Q: How does a binder grip a surface where greasy aromatic and aliphatic side chains lie among charged groups and exposed backbone? It has to cover the former without leaving the latter short of partners.

A: That is the problem posed by this target, a cytoplasmic protein from Hyphomicrobiales, or possibly one domain of it. The structures here are computed, and every verdict on binding is a prediction drawn from a modelled interface, with nothing measured.

Q: The target sequence is: MNRQELERAQSHSVHNRAELETSRRCGCFHCESVFTASAVLHWTDRSRVQGEWTALCPSCGIDSVIGDAAGFGMSPVFLREMKDRWFGSGRA

The starting 78-residue minibinder is: MSAEEFLNLFLKGIKASAEKFKSYTLILKENAEEHVSDEVINALKKLAKSLKDEGEKMELFFLKSMMRQVGISFDFNQ

Co-folded model of the target and the binder:
């Protein structure tokens, strides 16, 4: 993915409850886990309307969840590229 | 924990590895009720604006995530 695509994908990790609930698969680009929206137990940004709440990953707790309704497949390659861009495997 | 120590966790989190970032967010969440104040919120918003103005996209990403996880919303589109 190029830089613009990585940034566009990241914009779908906030205020995304409505989009996640229409997705077949959701993925976390911090821990690379894949799940359905029903697995999300905790939401942030709750001062906004419910469809604009932001998911916290059910495995790692980070607000780095994207659903496939955003137009990105939840493949291992996609999640790894997003992890490398935003969390960087070389960031120590 | 002092308010200064709480703010310093955000500065550490901006530069953290993926694993350390998770650890910092857990500590922040544990301490948020005691330390999230108008003074802390204003300091974090000033930092976020500075990072945006300097084009520090990665640091801004981490700061926004930490702020969001402790219940602080920041919207640059106002």
């Amino acid at each position: 993915m190029n830089r613009q695509e990585l940034e566009r994908a990241q914009s779908h990790s906030v205020h995304n409850r409505a989009e996640l609930e229409t997705s077949r698969r959701c993925g976390c680009f911090h821990c690379e886990s894949v799940f359905t929206a029903s697995a999300v137990l905790h939401w942030t940004d709750r001062s906004r309307v419910q469809g604009e709440w932001t998911a916290l990953c059910p495995s790692c707790g980070i607000d780095s969840v994207i659903g496939d309704a955003a137009g990105f497949g939840m493949s291992p390659v996609f999640l790894r590229e997003m992890k490398d861009r935003w969390f960087g495997s070389g960031r120590a | 924990m002092s308010a200064e120590e709480f703010l310093n966790l955000f500065l550490k989190g901006i530069k953290a590895s993926a694993e350390k970032f998770k650890s910092y967010t857990l500590i922040l969440k544990e301490n948020a009720e005691e330390h999230v104040s108008d003074e802390v919120i204003n300091a974090l918003k000033k930092l976020a604006k500075s990072l945006k103005d300097e084009g520090e996209k990665m640091e801004l990403f981490f700061l926004k995530s930490m702020m969001r996880q402790v219940g602080i919303s920041f919207d640059f589109n106002q």

Where do they meet?

A: Mostly along the binder's helices 2 and 4, which face a surface including the target's I62, D63, W86 and F87.

Q: What does A18L+F21E do? In helix 2, A18 hydrogen-bonds through its backbone to the target's H30, and F21 rests on the target's I62 and F87.

A: This mutant is expected to reduce affinity sharply, and no reliable bound arrangement emerges. Putting a charge against a hydrophobic patch is a plausible cause, though the leucine may contribute.

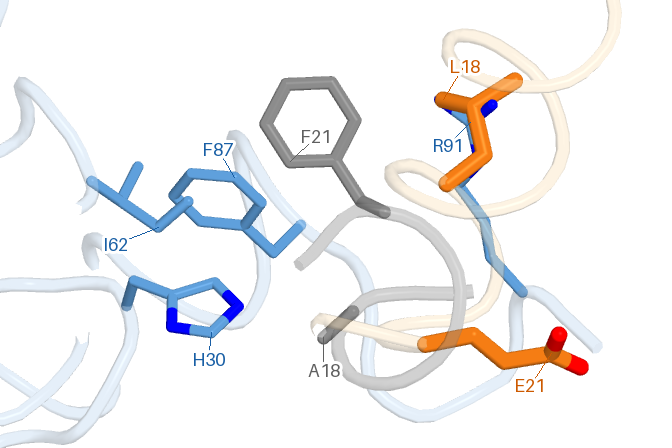
A18L+F21E overlaid on the earlier pose, with old side chains gray, new ones orange, and target H30, I62, F87 and R91 blue. In every panel, a dashed line is a polar contact in that particular model; the discussion ignores those that don't recur across predictions.

Q: And K15E, in helix 1, where the lysine only grazes the target's R91?

A: Predicted affinity falls. The glutamate also just brushes that arginine, while the binder's G13 and Q69 gain hydrogen bonds to target R91 and D63, respectively. These contacts don't explain the loss.

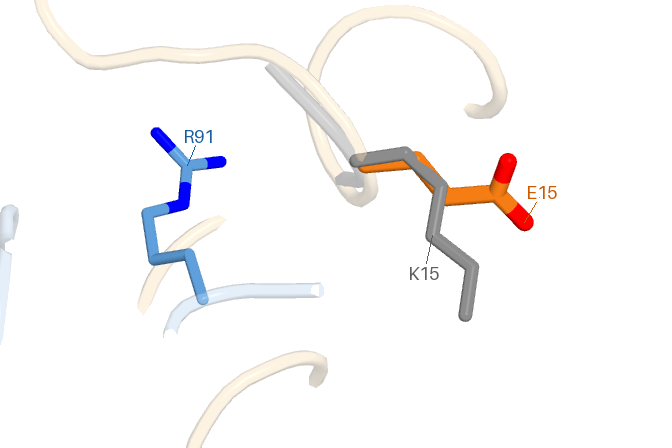
K15E beside target R91.

Q: Q69, in helix 4, lightly touches the target's T44, L56, G61, I62 and D63. How does Q69N fare?

A: It is expected to reduce affinity greatly. Asparagine keeps faint contact only with target L56, G61 and D63. Its amide sits on a shorter arm, so reach may matter, although the contacts change little for such a loss.

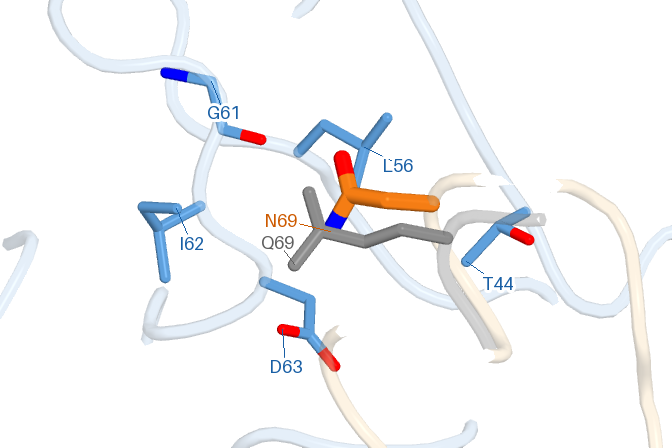
Q69N among target T44, L56, G61, I62 and D63.

Q: What about S17D, at a loop position with no lasting target contact?

A: A large drop in affinity is predicted. The aspartate finds no steady partner either, so the contacts offer no explanation.

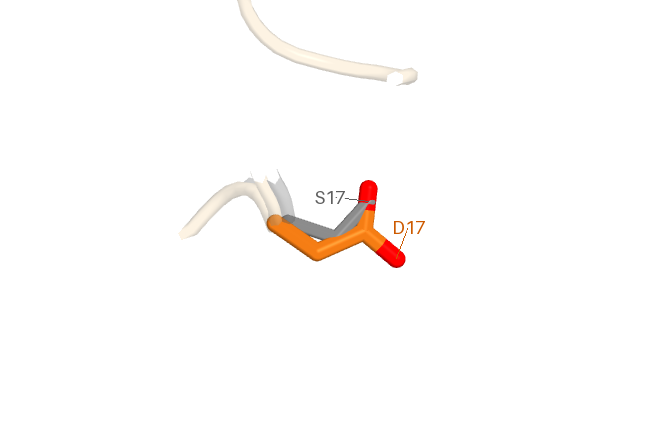
S17D, with the old binder overlaid on the new pose and no target residue close enough to draw.

Q: I14, in helix 1, makes a backbone hydrogen bond to the target's R91. What follows from I14Q?

A: The swap is expected to reduce affinity. The backbone bond survives, so the cause is unclear; perhaps isoleucine supports the binder's own packing.

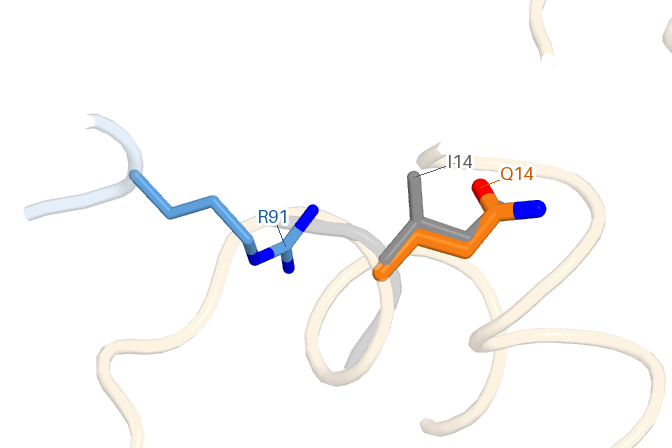
I14Q next to target R91.

Q: K22E reverses a charge in helix 2, where the lysine lies against the target's C60. What happens?

A: Modelled affinity declines, so the starting sequence remains the best design so far. Glutamate leans on target H30 instead, and the binder's G13 gains a backbone bond to target R91. Lysine's longer, positive side chain may suit the target's C60 loop better.

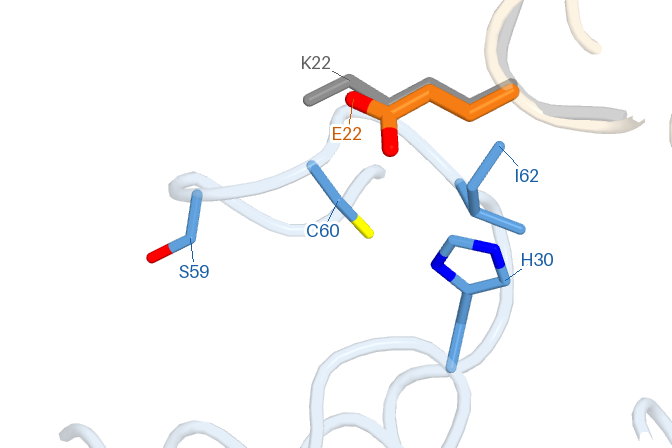
K22E with target H30, S59, C60 and I62.

Q: And M58K? This helix 4 methionine sits against the target's R85 and W86.

A: It is expected to enhance affinity, and it is carried forward. Lysine lies along target W86 and F87 and hydrogen-bonds to the backbone of target G88. Elsewhere, binder K22 reaches target I62, and binder Q69 bonds to the target's G61 backbone. Lysine probably fits because its hydrocarbon stem covers the rings while its tip finds a polar partner.

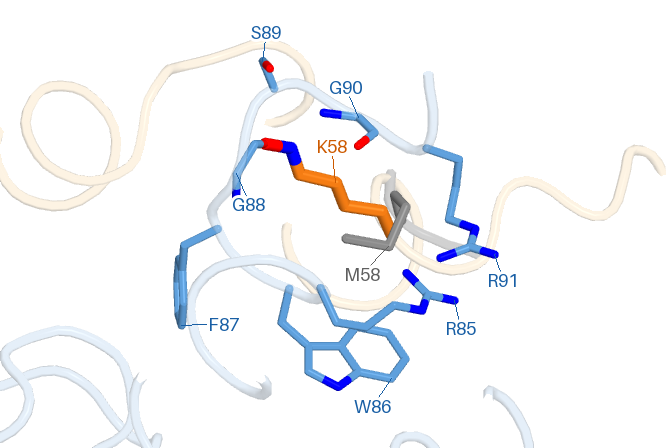
M58K alongside the target stretch from R85 to R91.

Q: What of K57D+F61L, also in helix 4? K57 forms a salt bridge with the target's E7, and F61 nestles among the target's Q10, F29, W86 and F87.

A: Against the M58K design, the pair is expected to reduce affinity steeply. Aspartate pairs with target R85 but sits near the like charge of target E7. Leucine loses target F29 and F87, and the contacts just gained by binder K22 and Q69 disappear. Repulsion and poorer filling could both contribute.

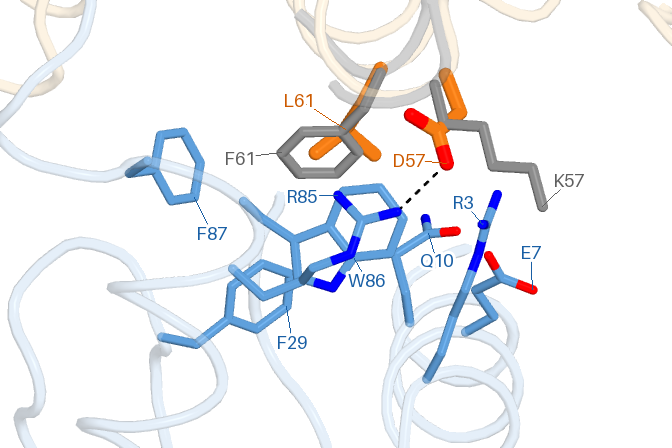
K57D+F61L with target E7, Q10, F29, R85, W86 and F87.

Q: How about A18R+E54K? A18 has its backbone bond to target H30 and touches target F87, while E54, in helix 3, has no stable target contact.

A: Predicted affinity rises, making this the best design so far. Arginine keeps those contacts, adds a bond to the target's H30 backbone, and lies against target H30 and K83, despite the latter's positive charge. K54 still has no partner. That points to the arginine, but neither swap is tested alone.

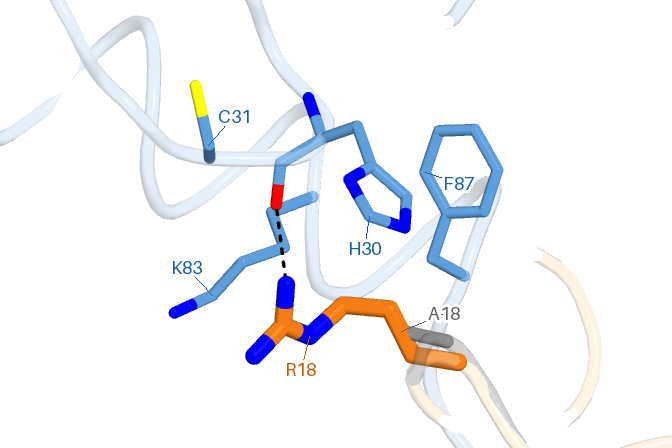
A18R near target H30, C31, K83 and F87.

Q: F21 covers target I62 and F87, and K58 meets target W86, F87 and G88. What does F21Y+K58V give?

A: Much weaker predicted binding. The binder docks differently, with tyrosine against target T44 and L56 and hydrogen-bonded to target D63, while valine holds nothing steadily. The new hydroxyl may favor another pose, or the short valine may release the old one.

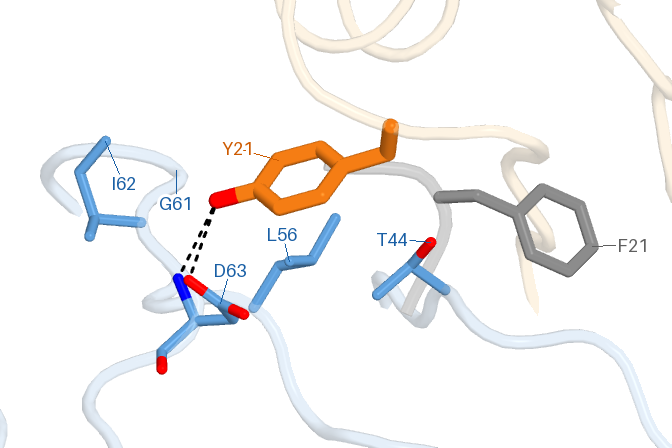
F21Y with target T44, L56, I62 and D63, the old binder overlaid on the new pose.

Q: And K22R+S73N? K22 now touches target H30, C60 and I62, and the loop residue S73 skims target D45.

A: This mutant is expected to reduce affinity markedly. The pose shifts, arginine merely grazes target P58, and binder R18 trades target H30 for C60. Asparagine still skims target D45, so the bulkier arginine seems the likelier cause, though it isn't isolated.

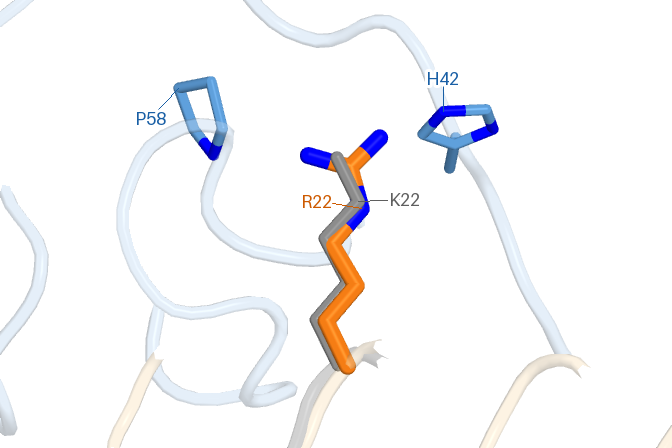
K22R near target H42 and P58, the old binder overlaid on the new pose.

Q: F76 sits in a loop without a persistent target contact. What does F76L do?

A: Expected affinity is essentially unchanged, and the swap is not kept. Leucine makes no steady contact either, which may be why.

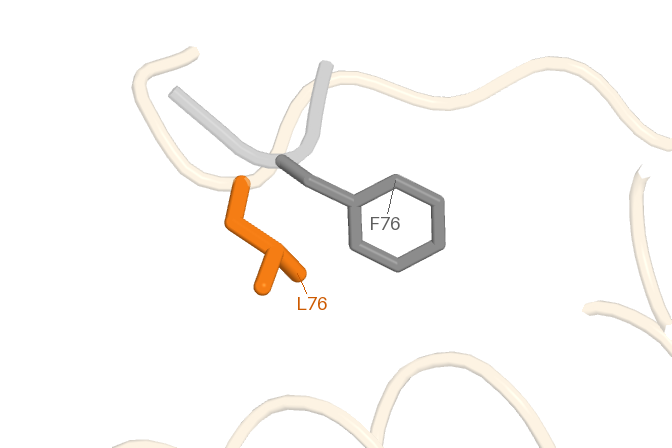
F76L, with no target residue close enough to draw.

Q: What about R18F+F61M? R18 engages target H30, K83 and F87, and F61 still meets target Q10, F29, W86 and F87.

A: A severe loss of affinity is expected. In a shifted pose, F18 rests on target H30, C60 and I62 without hydrogen bonds, M61 loses target Q10, and binder F21 leaves target F87. Giving up either arginine's polar tip or the ring at binder position 61 could be responsible.

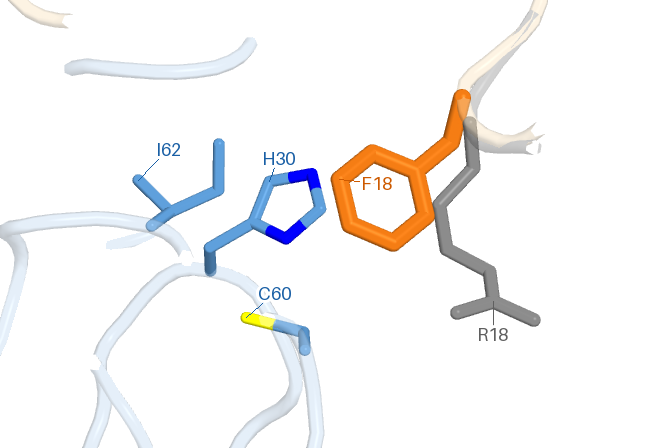
R18F with target H30, C60 and I62, the old binder overlaid on the new pose.

Q: R18L+K22V replaces that same arginine, plus the lysine lying on target H30, C60 and I62. How does it compare?

A: It is expected to reduce affinity drastically, and no trustworthy pose is found. Both replacements are shorter and nonpolar, so helix 2 may lose the reach and polarity that suit these target loops.

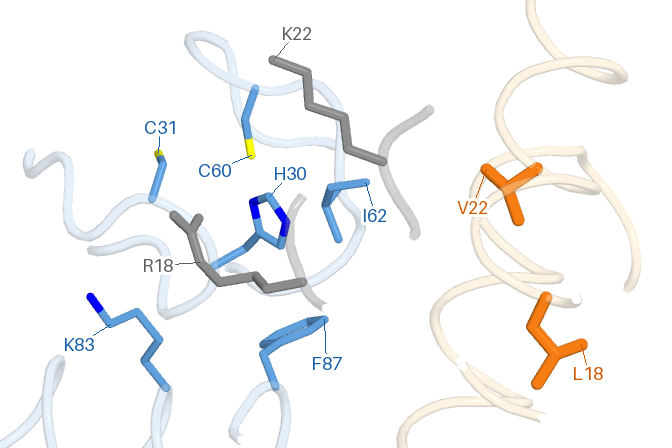
R18L+K22V overlaid on the earlier pose, with target H30, C60, I62, K83 and F87.

Q: And F61Y+K64R? F61 sits among target Q10, F29, W86 and F87, while K64, a helical turn away, has no regular partner.

A: Together they are expected to enhance affinity, and both are kept. Tyrosine retains the aromatic neighbors, adds target I62 and hydrogen-bonds to target Q10. R64 forms a salt bridge with target D63. The pose shifts, moving binder R18 from target H30 to S59 and C60. Either new polar pairing could account for the gain.

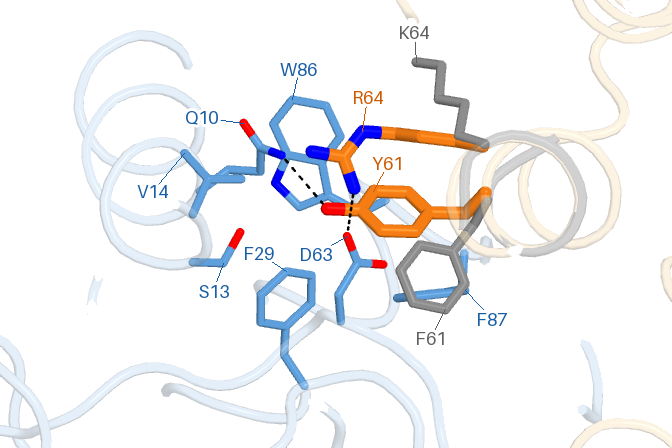
F61Y+K64R with target Q10, F29, D63, W86 and F87, the old binder overlaid on the new pose.

Q: What does K58V+Y61W do? K58 now rests on target F87 and shares a backbone hydrogen bond with it, and Y61 has the contacts just described.

A: Predicted affinity plunges, and no dependable pose remains. Tryptophan may be too large for the pocket, and valine is short and poorly suited to helices. Their effects can't be separated.

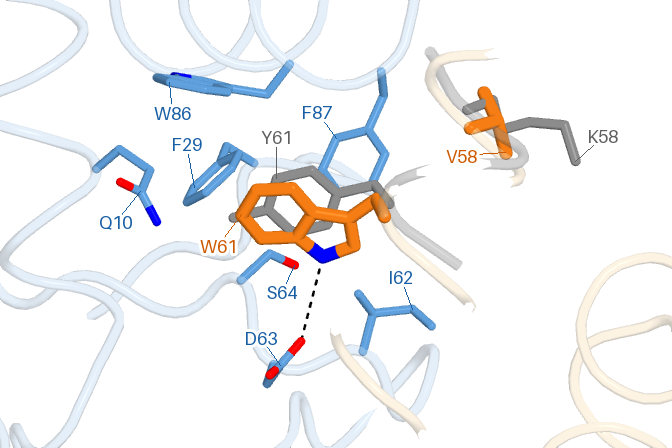
K58V+Y61W with target Q10, F29, I62, W86 and F87.

Q: Which design comes out best overall?

A: The one carrying A18R+E54K+M58K+F61Y+K64R, which is expected to enhance affinity greatly over the start: MSAEEFLNLFLKGIKASREKFKSYTLILKENAEEHVSDEVINALKKLAKSLKDKGEKKELYFLRSMMRQVGISFDFNQ

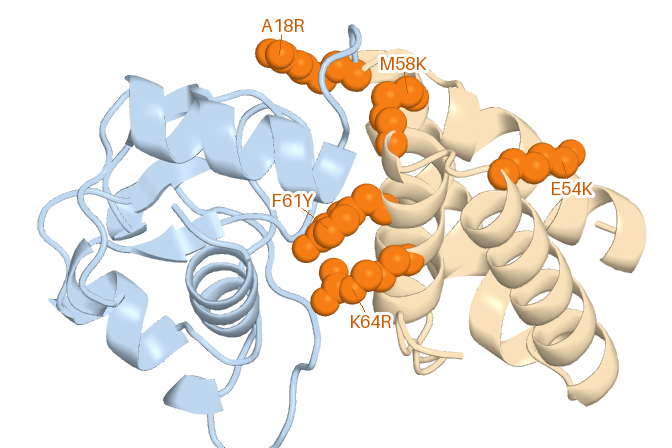
The final complex, with the target pale blue, the binder pale orange and side chains that differ from the start as orange spheres.

Q: So what does this target want from a binder?

A: The predictions favor aromatic cover edged with polar partners. Binder F21, Y61 and F62 cover the patch formed by target F29, I62, W86 and F87, with the tyrosine also bonding to target Q10. Binder R64, S65 and R68 offer positive charge or hydrogen bonds to target D63, and R68 also pairs with target D45. Long side chains with polar tips suit the rim: binder R18, K22 and Q69 along the target's S59 to G61 loop, and binder K57 and K58 near target F87.

On the binder, the predictions disfavor acids at 15, 17 and 22, glutamine at 14 and asparagine at 69. Less certainly, because the swaps come in pairs, they argue against replacing F21 or K57, against bulky nonpolar residues at 18, arginine or valine at 22 and valine at 58, and against leucine, methionine or tryptophan at 61.